Designing a minibinder against an EthD domain-containing protein

A tryptophan on a helix is the most distinctive residue of this site, which also takes in a nearby strand and its loops. The target is an EthD domain-containing protein from Pleosporales, and the binder has 89 residues.

Target sequence: MAGGQVIVAYPRKEGYKFNKEYYLSTHMPLAAKHWKKHGMKSYTVTELSADGPYTYSVVIEFESAEGWGAAATDPNTKDVMEDVPNFSSEQPILISGGVISRETV

Starting binder: GLDFSPLESAMAPLSPARRERLERAIEEAYDRLMRAYDRAVAEGRPDEADVDLSGLSPDDSFYFFMYLAQIKDPRVDAAQEALARKARQ

The two are predicted to dock like this:
Amino acid sequence: MAGGQVIVAYPRKEGYKFNKEYYLSTHMPLAAKHWKKHGMKSYTVTELSADGPYTYSVVIEFESAEGWGAAATDPNTKDVMEDVPNFSSEQPILISGGVISRETV
Amino acid sequence: GLDFSPLESAMAPLSPARRERLERAIEEAYDRLMRAYDRAVAEGRPDEADVDLSGLSPDDSFYFFMYLAQIKDPRVDAAQEALARKARQ
């Protein structure tokens, strides 16, 4: 299986607050703590272009789409969601899917 | 019904049809969770509340937990903790 991919992005609203140091040092390790057992392999955090509708995003790679399913339905995921106000004034959006190709050029 | 204003920003990019399906999924999951919790409390076993949420799609589950995180209700907090405690067993 080529894997599962999850994209989480935080909306750009006038006056938004986003603490990227906390996100990188605390929030993402918290997510990894809960989701490693479900096949979370890696994550990539991006500070997005100021001209766009989103501020920060993370792309999370899972060993399988089924792993994301297990992570998303794990009741301990409540801890990840409850942590959001500690770094973001905005709740994120979610995009997910199965990886159909991974290439290096 | 439930008040979905806490999810307004997160749901803004969703189509009307997708938003409607998500809201119904959250309402059903919320009802199931709270009824299971209330039953466990009535039976004297609040720590043993359990509910099957596997019928939720992964994306709907993500939004459901995001929704619950916005609710300021000690019963909701307790229900979530009971469910999380069970999952750690």

The structures and every effect on binding below come from computer prediction, with nothing measured.

At the start, the binder's third helix lies across target Trp68, Met81 and Leu94, while its fourth meets target Pro75, Asn76 and Lys78. Each mutation is made in the baseline, meaning the best binder so far, and judged against it.

1. Binder methionine 66, which rests against target Met81, Gln91 and Pro92, goes to glutamine. Predicted affinity is about the same, so the baseline stays. Gln66 leaves Met81 but hydrogen bonds to Gln91 and the Pro92 backbone, so polar contacts may make up for lost packing.

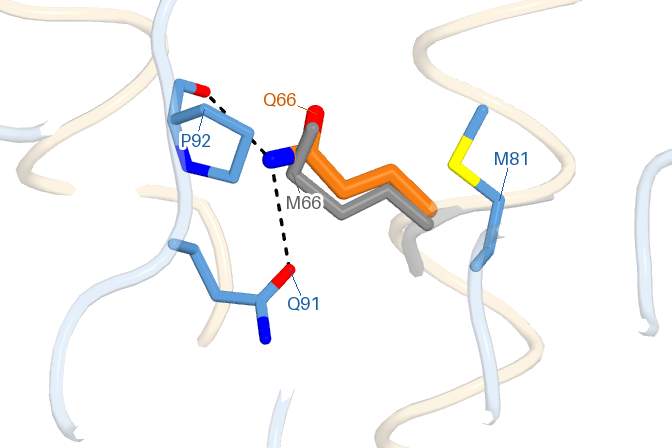
Methionine 66 to glutamine, with the old side chain gray, the new one orange, and target Met81, Gln91 and Pro92 blue. These views use one predicted model apiece and draw its polar contacts as dashes; the text follows the consensus of the predictions, so the two can differ.

2. Binder phenylalanine 62 sits among target Trp68, Met81 and Leu94. Changing it to methionine is expected to leave affinity much as it is, and Phe62 stays. Met62 keeps those partners and adds target Trp35, Ala72 and Thr77, suggesting that a long, flexible hydrophobic chain can stand in for the ring.

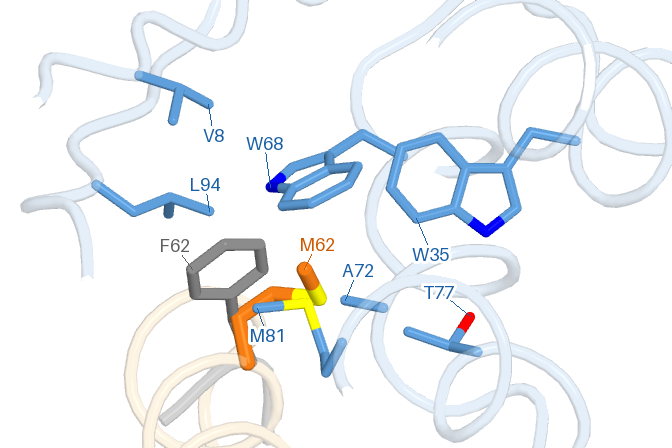
Phenylalanine 62 to methionine, among target residues including Trp35, Trp68, Met81 and Leu94.

3. This mutant takes binder glutamine 80, which lies against target Lys78, to phenylalanine. It appears to enhance binding in the model and becomes the baseline. Phe80 touches the same lysine, while binder Pro58 and Ser61 lose some packing. The ring may cover the lysine's hydrocarbon stem better, though the contacts alone don't explain the gain.

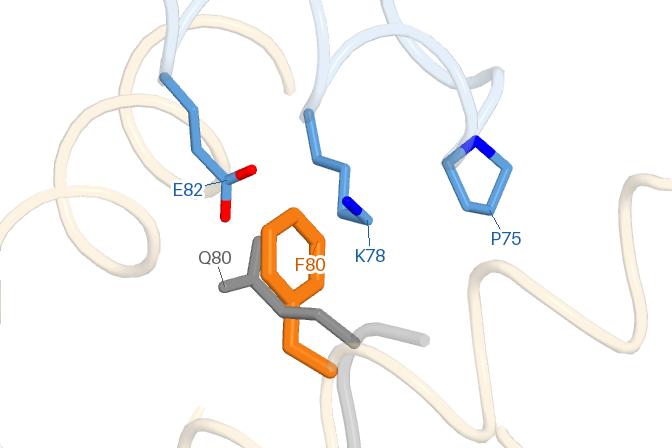
Glutamine 80 to phenylalanine, beside target Pro75, Lys78 and Glu82.

4. Binder phenylalanine 65 contacts target Thr73, Asp74, Pro75 and Thr77. On mutation to leucine, predicted binding improves, and the change is kept. Leu65 settles against target Thr77 and Lys78, binder Leu53 reaches target Thr73, and binder Ser61 hydrogen bonds to the backbone of target Ala72. The smaller side chain probably lets its neighbors seat more closely.

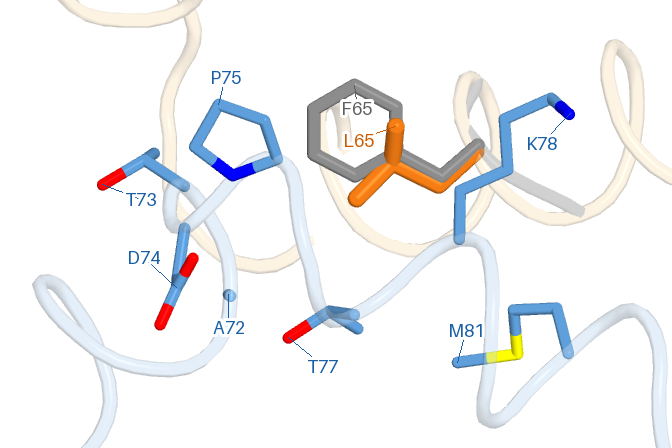
Phenylalanine 65 to leucine, with target Ala72, Thr73, Thr77 and Lys78 among the residues shown.

5. Binder leucine 83, in contact with target Pro75, goes to alanine. Computed affinity improves, making this the baseline. Ala83 still touches the proline, while binder Met66 comes off target Met81. A methyl group may be all this spot needs, but no new contact accounts for the gain.

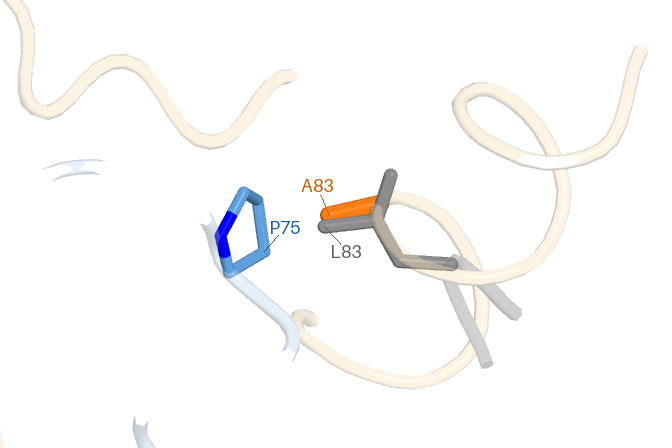
Leucine 83 to alanine, next to target Pro75.

6. Binder alanine 69 faces target Met81 and Glu82. Changing it to arginine is predicted to reduce affinity sharply, so alanine stays. Arg69 keeps both partners, adds target Pro85 and hydrogen bonds to the Met81 backbone, but binder Leu68 loses target Lys78. The long, charged chain likely crowds a close approach between helices.

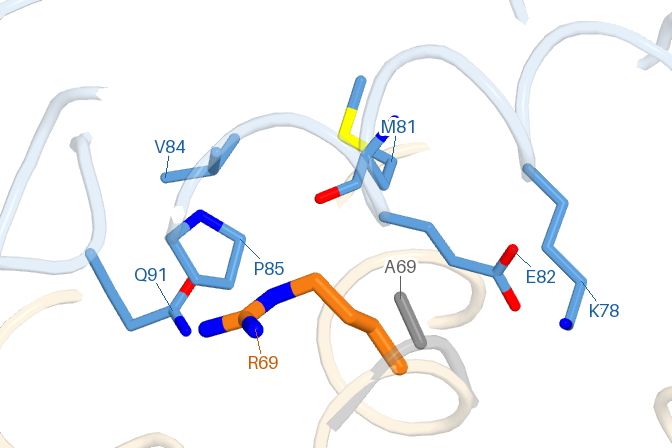
Alanine 69 to arginine, near target Lys78, Met81, Glu82 and Pro85.

7. Here binder leucine 56, a loop residue that only grazes target Thr73, goes to asparagine. Modeled binding is badly impaired, and the mutant is dropped. Asn56 has no lasting target contact, and although contacts form elsewhere, binder Ser9, Leu53 and Ser61 lose interactions with target Lys13, Thr73 and Ala72, respectively. Leu56 may hold the loop in shape from within.

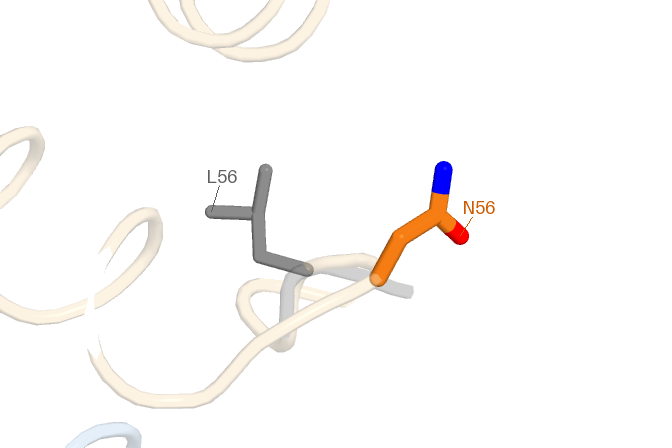
Leucine 56 to asparagine, with no target residue near enough to show.

8. Binder leucine 68 leans on target Lys78. With a mutation to tyrosine, predicted binding suffers, and the baseline stands. Tyr68 hardly reaches the lysine, and binder Val76 loses it too, which suggests the larger ring disturbs the packing around that side chain.

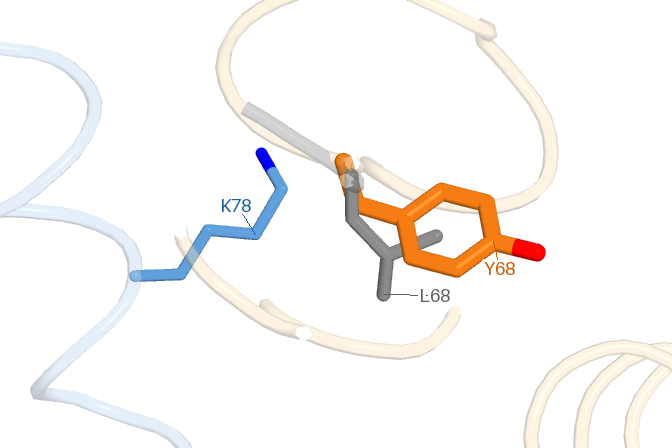
Leucine 68 to tyrosine, beside target Lys78.

9. Binder leucine 65, seated against target Thr77 and Lys78, goes to tyrosine. Predicted affinity worsens, so leucine remains. Tyr65 touches more of the target and hydrogen bonds to the backbone at Thr73 and Asp74, but the binder Leu53 and Ser61 contacts that arrived with leucine disappear. Like phenylalanine, it seems to hold its neighbors away.

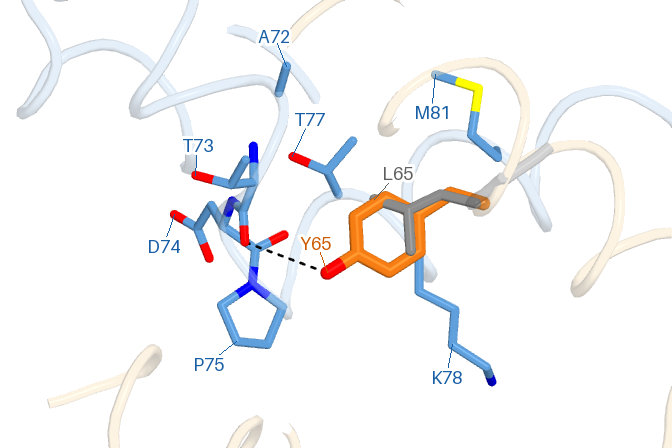
Leucine 65 to tyrosine, near target Thr73, Asp74, Thr77 and Lys78.

10. Binder methionine 66 now touches target Gln91 and Pro92. Changing it to phenylalanine is expected to reduce affinity, and it isn't kept. Phe66 adds target Met81 and Val84, while target Gln91 trades binder Gln70 for binder Pro6 and Ser9. The rigid ring may force a less favorable fit along this loop.

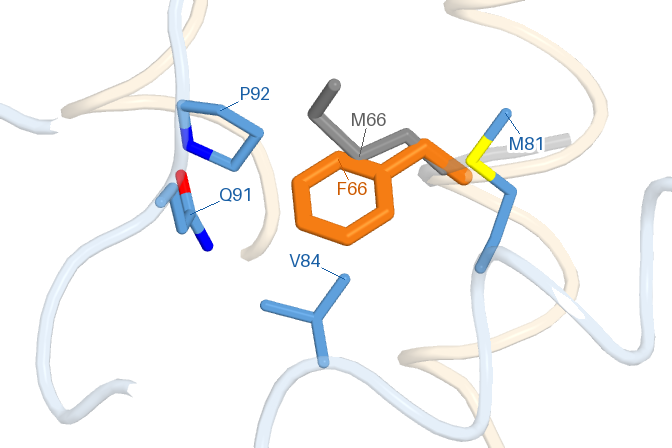
Methionine 66 to phenylalanine, with target Met81, Val84, Gln91 and Pro92.

11. Binder aspartate 59 hydrogen bonds to target Trp68 and Ser96 and touches Leu94. Modeled as glutamate, it appears to leave binding about the same, so the baseline holds. Glu59 keeps Ser96 and Leu94 but loses the Trp68 bond, perhaps offset by a new one between binder Gln70 and target Gln91.

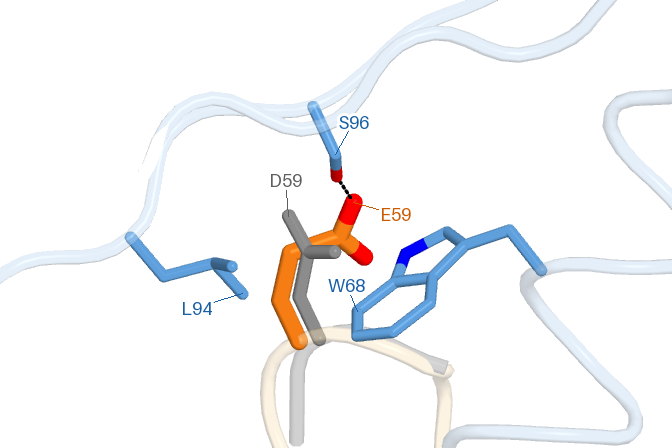
Aspartate 59 to glutamate, beside target Trp68, Leu94 and Ser96.

12. Binder methionine 66, lying on target Gln91 and Pro92, goes to tyrosine. Computed binding suffers, and methionine stays. Tyr66 adds target Met81 and Val84, and binder Gln70 again loses target Gln91. The resemblance to phenylalanine points to the ring as the likely problem.

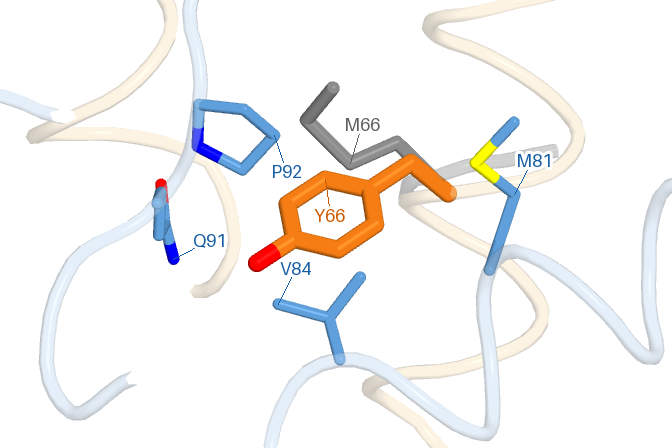
Methionine 66 to tyrosine, among target Met81, Val84, Gln91 and Pro92.

13. Binder leucine 53, a loop residue resting on target Thr73, goes to threonine. Predicted affinity falls steeply, and the mutant is set aside. Thr53 only brushes Thr73, so the shorter, more polar side chain probably can't supply leucine's packing.

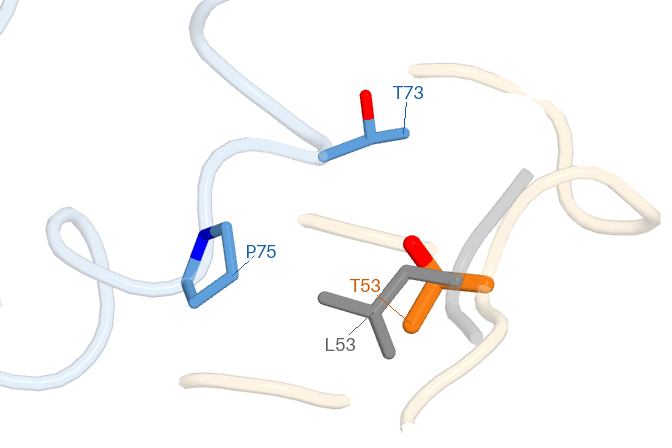
Leucine 53 to threonine, near target Thr73 and Pro75.

14. Binder phenylalanine 80 now covers target Pro75 and Lys78. Changing it to arginine is predicted to reduce affinity greatly, so the ring stays. Arg80 forms a salt bridge with target Glu82, but Lys78 loses its packing with binder Leu68 and Val76 and its salt bridge with binder Asp77. The new ion pair apparently can't replace that cluster.

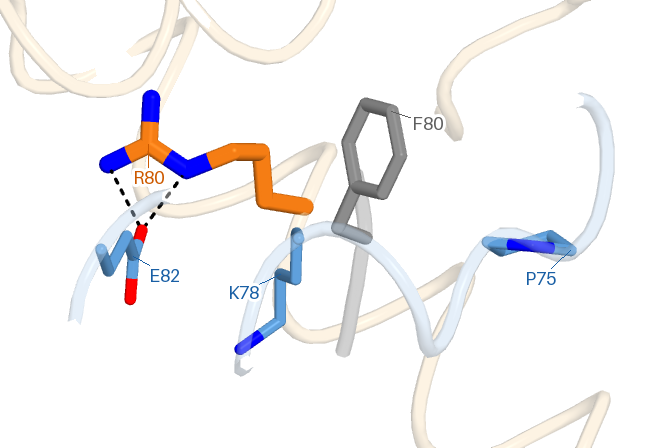
Phenylalanine 80 to arginine, with target Pro75, Lys78 and Glu82.

15. This mutant takes binder phenylalanine 62, nestled against target Trp68, Met81 and Leu94, to valine. It appears to impair binding in the model and is dropped. Val62 gains target Ala72 but loses Met81, and binder Met66 shifts onto Met81 from target Gln91 and Pro92. Since methionine is tolerated at 62, reach seems to matter more than aromaticity.

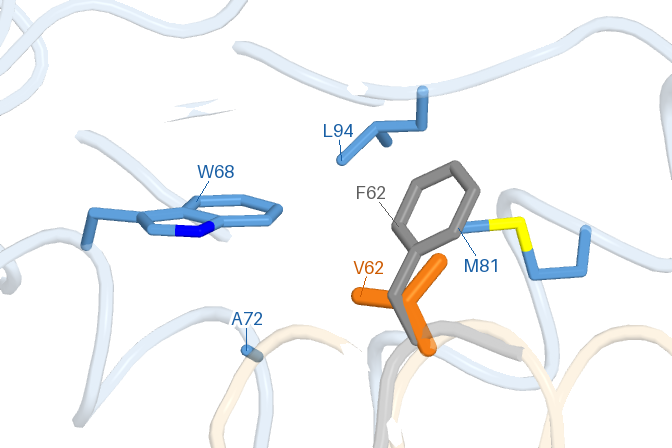
Phenylalanine 62 to valine, among target Trp68, Ala72, Met81 and Leu94.

16. Binder leucine 53, still against target Thr73, goes to serine. Predicted binding suffers badly, leaving the baseline unchanged. Ser53 scarcely contacts Thr73, and binder Ser9 loses its hydrogen bond to target Lys13. As with threonine, the likely cost is lost hydrophobic bulk.

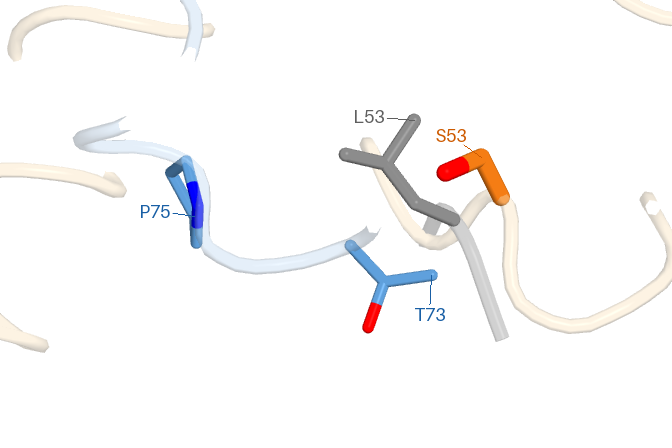
Leucine 53 to serine, beside target Thr73 and Pro75.

17. Binder glutamine 70, which touches target Gln91, goes to lysine. Computed affinity is roughly maintained, and glutamine stays. Lys70 keeps that contact, though the bond between binder Ser9 and target Lys13 is lost. Either long polar chain seems to serve here.

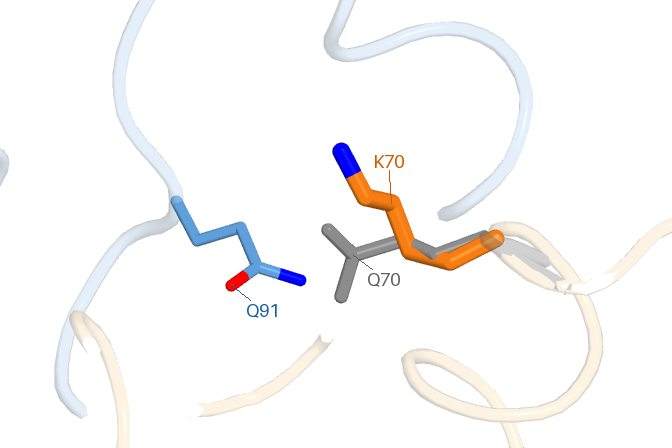
Glutamine 70 to lysine, next to target Gln91.

The best design overall carries glutamine 80 to phenylalanine, phenylalanine 65 to leucine and leucine 83 to alanine. It is predicted to bind far better than the start, with a confidently modeled interface.

Final binder: GLDFSPLESAMAPLSPARRERLERAIEEAYDRLMRAYDRAVAEGRPDEADVDLSGLSPDDSFYFLMYLAQIKDPRVDAAFEAAARKARQ

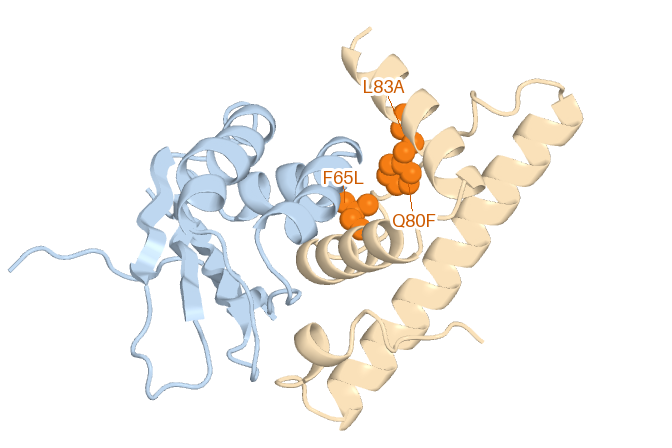
The final complex, with the target pale blue, the binder pale orange and the side chains that differ from the start as orange spheres.

So what does this target want? The predictions favor a long hydrophobic side chain at binder position 62, phenylalanine or methionine, spanning target Trp68, Met81 and Leu94. They also favor surrounding target Lys78 with binder Leu65, Leu68, Val76 and Phe80, with Asp77 pairing with its charge. Alanine suits binder positions 69 and 83, and the loop does best with leucines at 53 and 56, even though Leu56 hardly meets the target.

There is some latitude at binder position 59 (aspartate or glutamate), 66 (methionine or glutamine) and 70 (glutamine or lysine). The predictions argue against aromatic rings at 65, 66 and 68, arginine at 69 or 80, valine at 62, and small polar replacements for the loop leucines. Several of those add contacts of their own while their neighbors lose some, so judge a side chain by how the whole modeled interface fits around it.